Target, a TetR family transcriptional regulator from Rhodospirillales: MGRLQEPDMRTDILDAAEAIVRQHGFNGFHIEDVAASLDMERAEILKHFPNKDDLVRVLAERYAAHFLEQAGAVLRQPGTVSDRIAAYGELFRNSYQDDGKMCLCGILAAEGADIPRSVRVIVADFFRVNIELLEATTQKKQEARLILSSLEGAILLARANENIGPLNDVISDLRLRYV

Starting binder, a 68-residue minibinder: SREEFEERMEERVRDFLREQARTGDFLALFDLLDELAEEYREAFGESNPSDIFAFLFRLFFRFRAEDR

A model of the two together, with the target as the first chain:
């Protein structure tokens, strides 16, 4: 790892941590794993992030912000409701297609109360804002919950089956539902 | 300065969230965040969109924690 280049070593730490947490969850993640991945000392990482809880909180904020930027863009673009919902679904397909891993907020949510409250609040707010965007798009909160739940569930099925088919099927079904 | 700009942006987000409690227009939140991100980019030139949204969403999360 000869590229510990400034200006932002924090970004390198966050990128490495994201890959590990998306693979192993919060409780399968240790600062030492990031250190090993980056060929750094644990103490150097702790200068940027005082503990695991703080590191994962900042990581969750970054992930949620990036996803919500994309979600806002696709749900507010021109087109039918059907087209916008399908574009929203593509965000999930693209995420899985890149590396076969869960949505970060999805894997953290599955751990429930076994993760710090500071991280749980971000995860809850992430899903709530997504539901609010989808409710604004569909005009119905129950439809918003159905869309989000089915897409998160589709990633879970795709991961379990090592097959993108469930995502393709759910996105197709959602497109037809809102014609 | 950057710090002064960010303080003004924080107040705009807080004002918006107080108004939104009365109006319920959550789509306008994203319009505001897009507007603030563009103003930040124009003022400082070198921020990427993810960093700007991460900053603005941290303000959003903080305000929500403070707002009962």

The site lies mainly along two helical stretches of the target, Arg57 to Gly72 and Arg117 to Ala136, together with Arg76 and the N-terminal tail. Every structure and binding outcome described here is computed, not measured.

Each candidate makes swaps in the binder and is compared with the parent sequence, the best design so far. The first parent is the starting binder, which has no reliably modelled placement on the target.

Rate Phe30 to Val with Ala54 to Arg: helps, hurts, or neutral?

Prediction: Hurts. The swaps shrink a side chain in the binder's second helix and add a positive charge to its third. Neither candidate nor parent docks convincingly, so contacts cannot explain the drop.

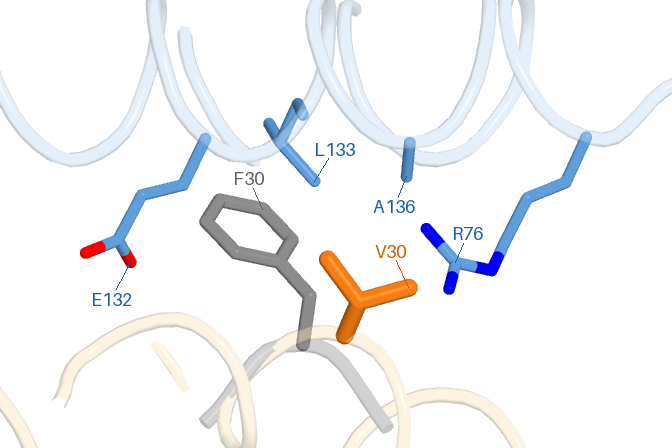
Phe30 to Val near target Arg76, Glu132, Leu133 and Ala136, with the old side chain gray, the new one orange and target residues blue. Each close-up shows one of several predicted models, with close polar atoms joined by dashes; the description keeps to bonds found in a majority of the models.

Is Ala54 to Arg with Ala65 to Val worth making?

Prediction: Probably, yes; a large gain in binding is expected. A well-defined complex appears, with both new residues on the third helix. Arg54 lies against target His66 and forms a salt bridge with target Glu69, while Val65 rests on target Ser118, Val121 and Ile122. Charge pairing and nonpolar packing plausibly both contribute, though neither swap is tested alone. This candidate becomes the parent sequence.

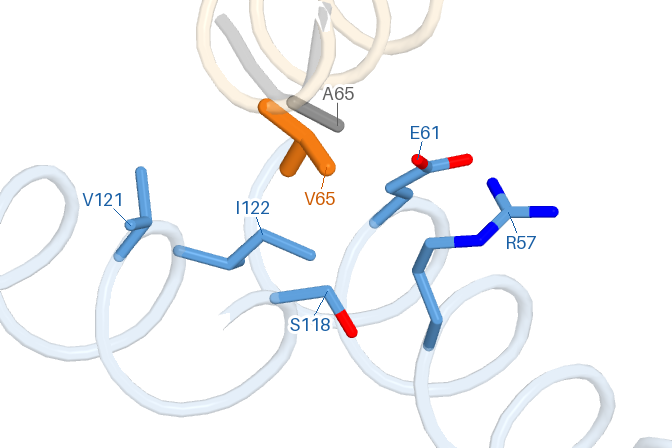
Ala65 to Val among target Arg57, Glu61, Ser118, Val121 and Ile122.

Is Leu27 to Glu with Phe53 to Leu expected to increase affinity?

Prediction: No; a large decrease is expected. In the parent, Leu27 on the second helix touches target Leu133 and Ala136, and Phe53 on the third leans on target Glu69. The candidate has no dependable placement. A carboxylate would suit that nonpolar patch poorly, although the second swap may share the blame.

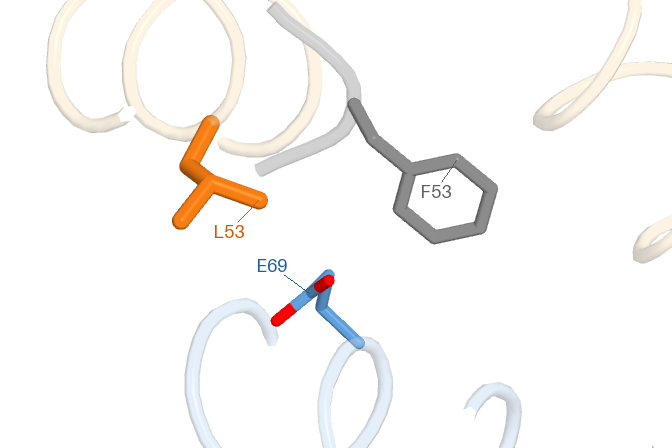
Phe53 to Leu beside target Glu69.

Were the binder to carry Phe53 to Pro and Arg58 to Ala, how would it fare?

Prediction: Likely far worse than the parent sequence. Binder Arg58 pairs with target Glu6 and lies along target Arg62 and Ala65; alanine has neither the charge nor the reach for this. Proline may also distort the third helix near target Glu69. Either could explain why the model no longer settles on a complex.

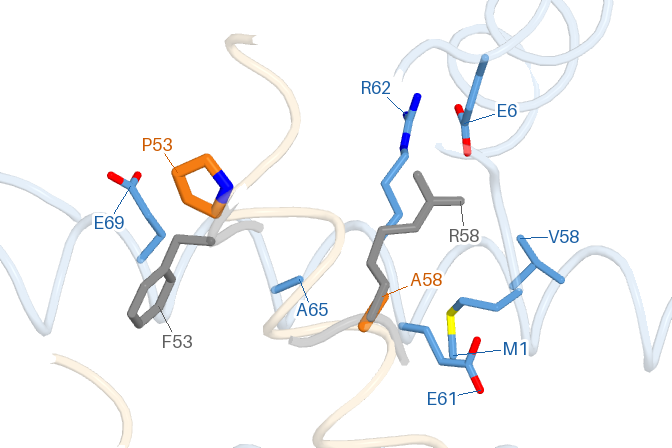
Arg58 to Ala and Phe53 to Pro, with target Glu6, Arg62, Ala65 and Glu69.

Would the variant with Phe55 to Leu and Arg62 to Lys bind better or worse than the parent?

Prediction: Much worse. Phe55, on the third helix, supports Arg3 and Leu4 of the target's tail, whereas binder Arg62 only grazes target Arg57 and Glu61. Neither replacement keeps a lasting contact. Binder Glu10 also loses its salt bridge to target Arg3, binder Tyr40 leaves target Leu4, and binder Arg54 stops packing against target His66. The pattern suggests that the aromatic ring helps hold the tail in place.

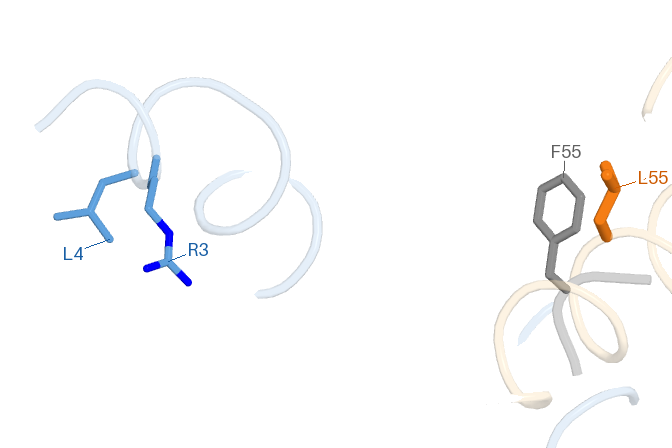
Phe55 to Leu beside target Arg3 and Leu4.

If we make Phe30 to His and Phe55 to Lys, do we lose affinity?

Prediction: Yes, modelled affinity falls steeply, and the docking becomes uncertain. Phe30 covers target Gly72, Arg76, Val129 and Leu133, a largely nonpolar surface for which histidine is probably too polar. Lys55 would replace the ring under the target's tail with a positive charge near target Arg3. The two effects cannot be separated.

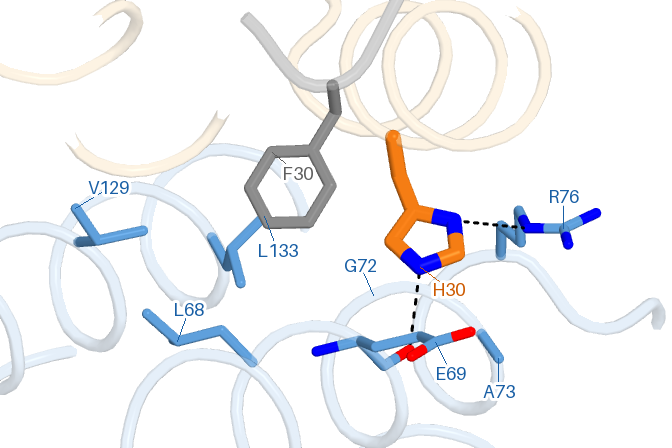
Phe30 to His among target Leu68, Gly72, Arg76, Val129 and Leu133.

Rate Arg64 to His with Val65 to Leu: helps, hurts, or neutral?

Prediction: Hurts badly, leaving no trustworthy complex. Near the end of the third helix, Arg64 forms a salt bridge with target Asp125, despite the like charge of target Arg128 nearby. Histidine is shorter and mostly neutral, so it is a poor substitute. Leucine may also be too long for the spot that valine fills against target Ser118, Val121 and Ile122.

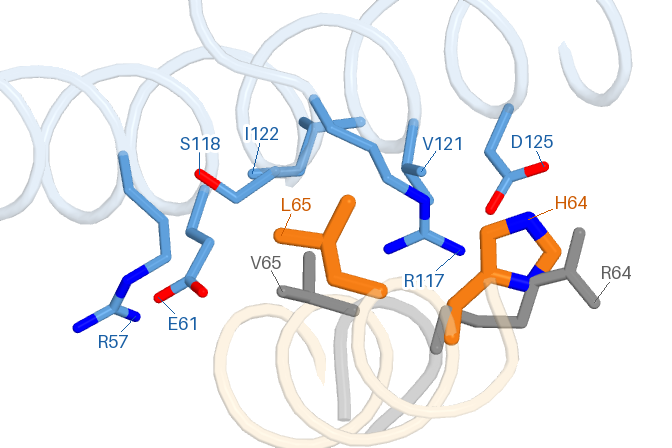
Val65 to Leu and Arg64 to His, with target Ser118, Val121, Ile122 and Asp125.

Is Arg58 to Asn with Arg62 to Phe worth making?

Prediction: Probably not; binding is expected to fall sharply, and no clear placement survives. Asparagine cannot reproduce binder Arg58's salt bridge with target Glu6. Phe62 turns a marginal contact into a bulky ring beside the charged target residues Arg57 and Glu61. Both candidates that remove Arg58 fare poorly, which suggests it matters, but each carries another swap.

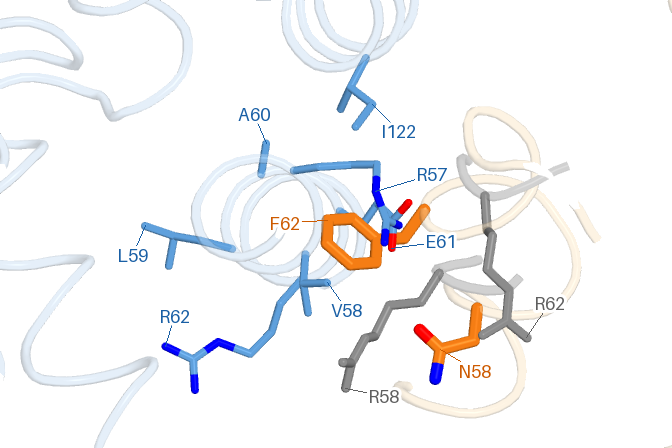
Arg58 to Asn and Arg62 to Phe, with target Arg57, Val58, Glu61 and Arg62.

Is Leu27 to Tyr with Val65 to Met expected to increase affinity?

Prediction: No; a large decrease is expected. Tyr27 gives up target Leu133, keeps Ala136, touches Arg76, and hydrogen bonds to Arg84, Thr137 and the backbone of Leu75. But the binder shifts, and Met65 holds none of valine's contacts. Binder Arg58 gains target Glu61, while binder Phe26 leaves target Arg128 and binder Glu10 and Tyr40 release the target's tail. The new hydrogen bonds apparently do not repay these losses.

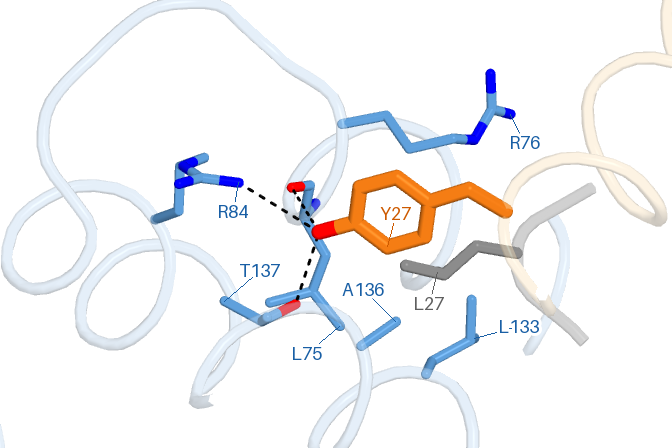
Leu27 to Tyr among target Leu75, Arg76, Arg84, Leu133, Ala136 and Thr137.

Were the binder to carry Phe26 to Tyr and Phe30 to Thr, how would it fare?

Prediction: Likely far worse than the parent sequence. Phe26 lies on target Arg128, Val129 and Glu132, and a backbone hydrogen bond also links it to Glu132. Phe30, a turn along the second helix, shares target Val129. Both swaps bring hydroxyl groups into this packed region, and the cost of burying them may be why the docking becomes unreliable.

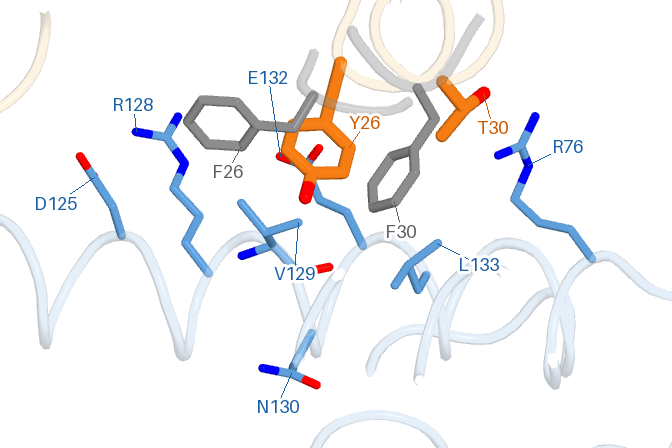
Phe30 to Thr and Phe26 to Tyr, with target Arg76, Arg128, Val129, Glu132 and Leu133.

Would the variant with Gly24 to Ile and Phe53 to Lys bind better or worse than the parent?

Prediction: Better. Ile24, in the loop before the second helix, only brushes target Glu132, as glycine did. Lys53 has less contact with target Glu69 than phenylalanine had, and binder Val65 loses target Val121. Lysine may complement the nearby acid, but the contacts do not really explain the gain. Position 53 evidently need not be aromatic. Both swaps enter the parent sequence.

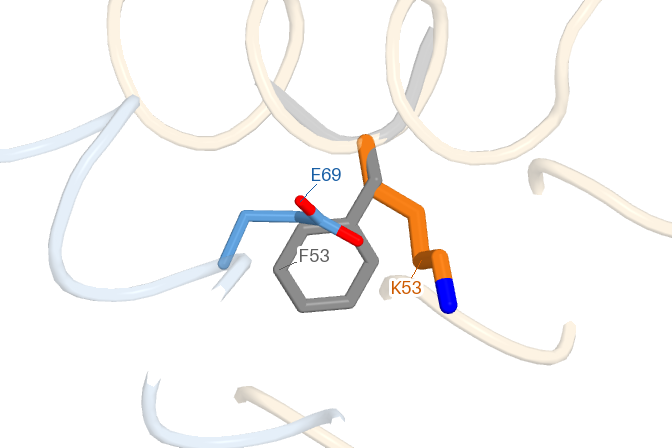
Phe53 to Lys beside target Glu69.

If we make Met9 to Glu and Arg64 to Phe, do we lose affinity?

Prediction: Yes, computed affinity drops heavily, with no convincing complex left. Met9, in the first helix, has no persistent target contact, though a charge there could disturb the binder's fold. Arg64 lies against target Asp125 and pairs with its charge, which phenylalanine cannot do. As with histidine at this position, the missing salt bridge is a plausible cause.

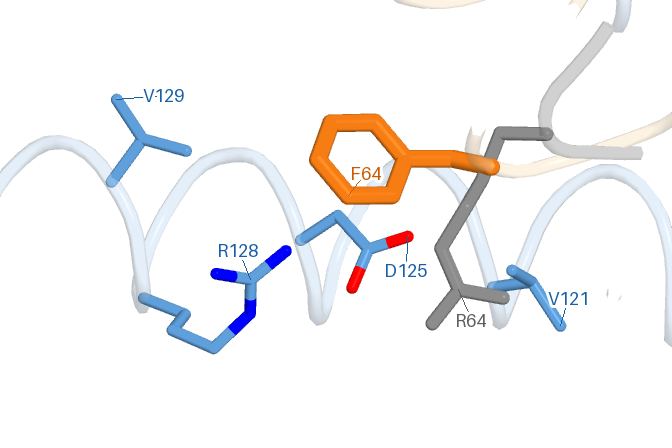
Arg64 to Phe among target Val121, Asp125, Arg128 and Val129.

Rate Leu27 to Tyr with Phe61 to Tyr: helps, hurts, or neutral?

Prediction: Hurts greatly. Tyr27 again reaches target Leu75, Arg76 and Thr137, abandoning Leu133 and Ala136, and again the binder shifts. On the third helix, Phe61 sat among target Glu61, Ala64, Leu68, Ile122 and Asp125; Tyr61 keeps only Ala64 and Leu68 and adds Ala65 and Val129. Binder Arg64 gains a salt bridge with target Glu132, but binder Phe26 loses its hydrogen bond to that residue and its contact with target Arg128. The larger, more polar side chains seem to push the binder into a poorer fit.

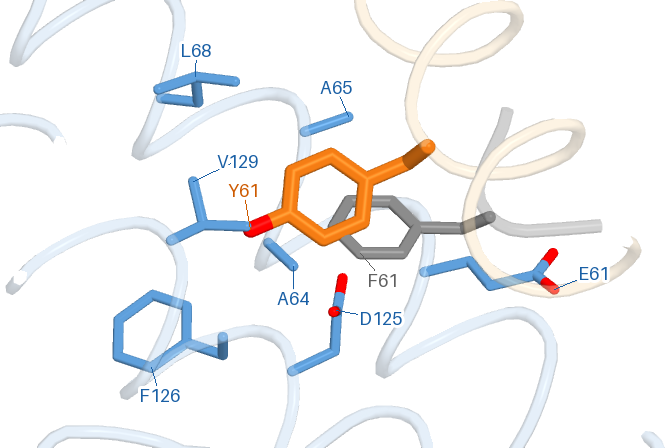
Phe61 to Tyr among target Glu61, Ala64, Ala65, Leu68, Asp125 and Val129.

Is Glu46 to Asp with Arg68 to Ser worth making?

Prediction: Probably, yes; a gain in binding is expected. Position 46, in a loop, has no stable target contact with either acid. At the binder's C-terminus, Arg68 had none either, but Ser68 hydrogen bonds to target Arg117 and touches target Val121. A small polar residue plausibly suits that positive neighbor better than another arginine, although the swap is not tested alone. Both swaps enter the parent sequence.

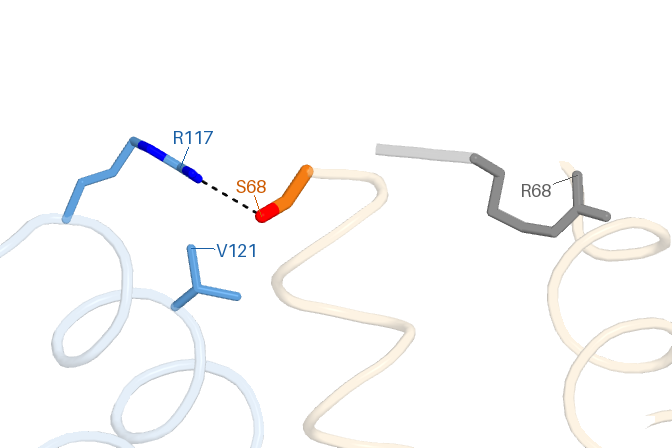
Arg68 to Ser beside target Arg117 and Val121.

Is Phe30 to Val with Pro49 to Leu expected to increase affinity?

Prediction: No; little change is expected. Val30 keeps target Arg76 and Leu133 but loses Leu68, Gly72 and Val129. Position 49, early in the third helix, makes no regular target contact either way. Binder Leu27 gains a backbone hydrogen bond with target Glu132 and binder Lys53 settles against target Glu69, while binder Glu6 leaves target Leu4. A smaller nonpolar residue at 30 thus seems tolerable in this setting, unless Leu49 offsets a loss. The parent sequence stays.

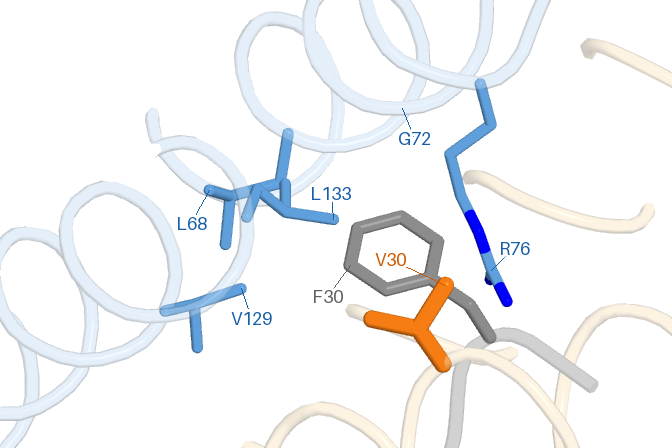
Phe30 to Val among target Leu68, Gly72, Arg76, Val129 and Leu133.

The best design carries Gly24 to Ile, Glu46 to Asp, Phe53 to Lys, Ala54 to Arg, Ala65 to Val and Arg68 to Ser. It has a confidently modelled interface and is predicted to bind far better than the starting binder.

Its sequence: SREEFEERMEERVRDFLREQARTIDFLALFDLLDELAEEYREAFGDSNPSDIKRFLFRLFFRFRVEDS

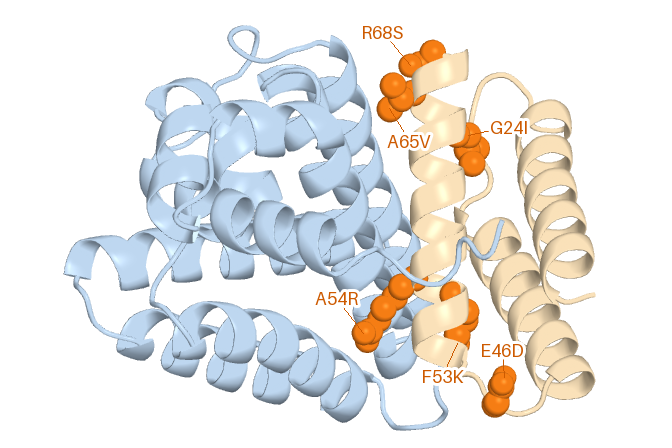
The whole final complex, with the target pale blue, the binder pale orange and side chains that differ from the start as orange spheres.

The predictions favor a nonpolar center, though paired swaps leave each position's share uncertain. Binder Phe26, Leu27 and Phe30 cover the target surface around Val129 and Leu133, with valine apparently tolerable at 30. Binder Phe57 and Phe61 meet target Leu68, compact Val65 fits against target Ile122, and aromatic Phe55 and Tyr40 support the target's tail.

Around that center, they favor complementary charges: binder Arg54, Arg58 and Arg64 for target Glu69, Glu6 and Asp125 respectively, binder Glu10 for target Arg3, and binder Asp31 and Asp34 for target Arg76. Lysine is accepted at binder position 53, and a small polar residue suits 68.

They disfavor candidates that put polar or charged groups at binder positions 26, 27, 30 or 61, lengthen the side chain at 65, remove the ring at 55, or give up Arg58 or Arg64. Extra hydrogen bonds are best avoided when they come with a shift that breaks the existing packing.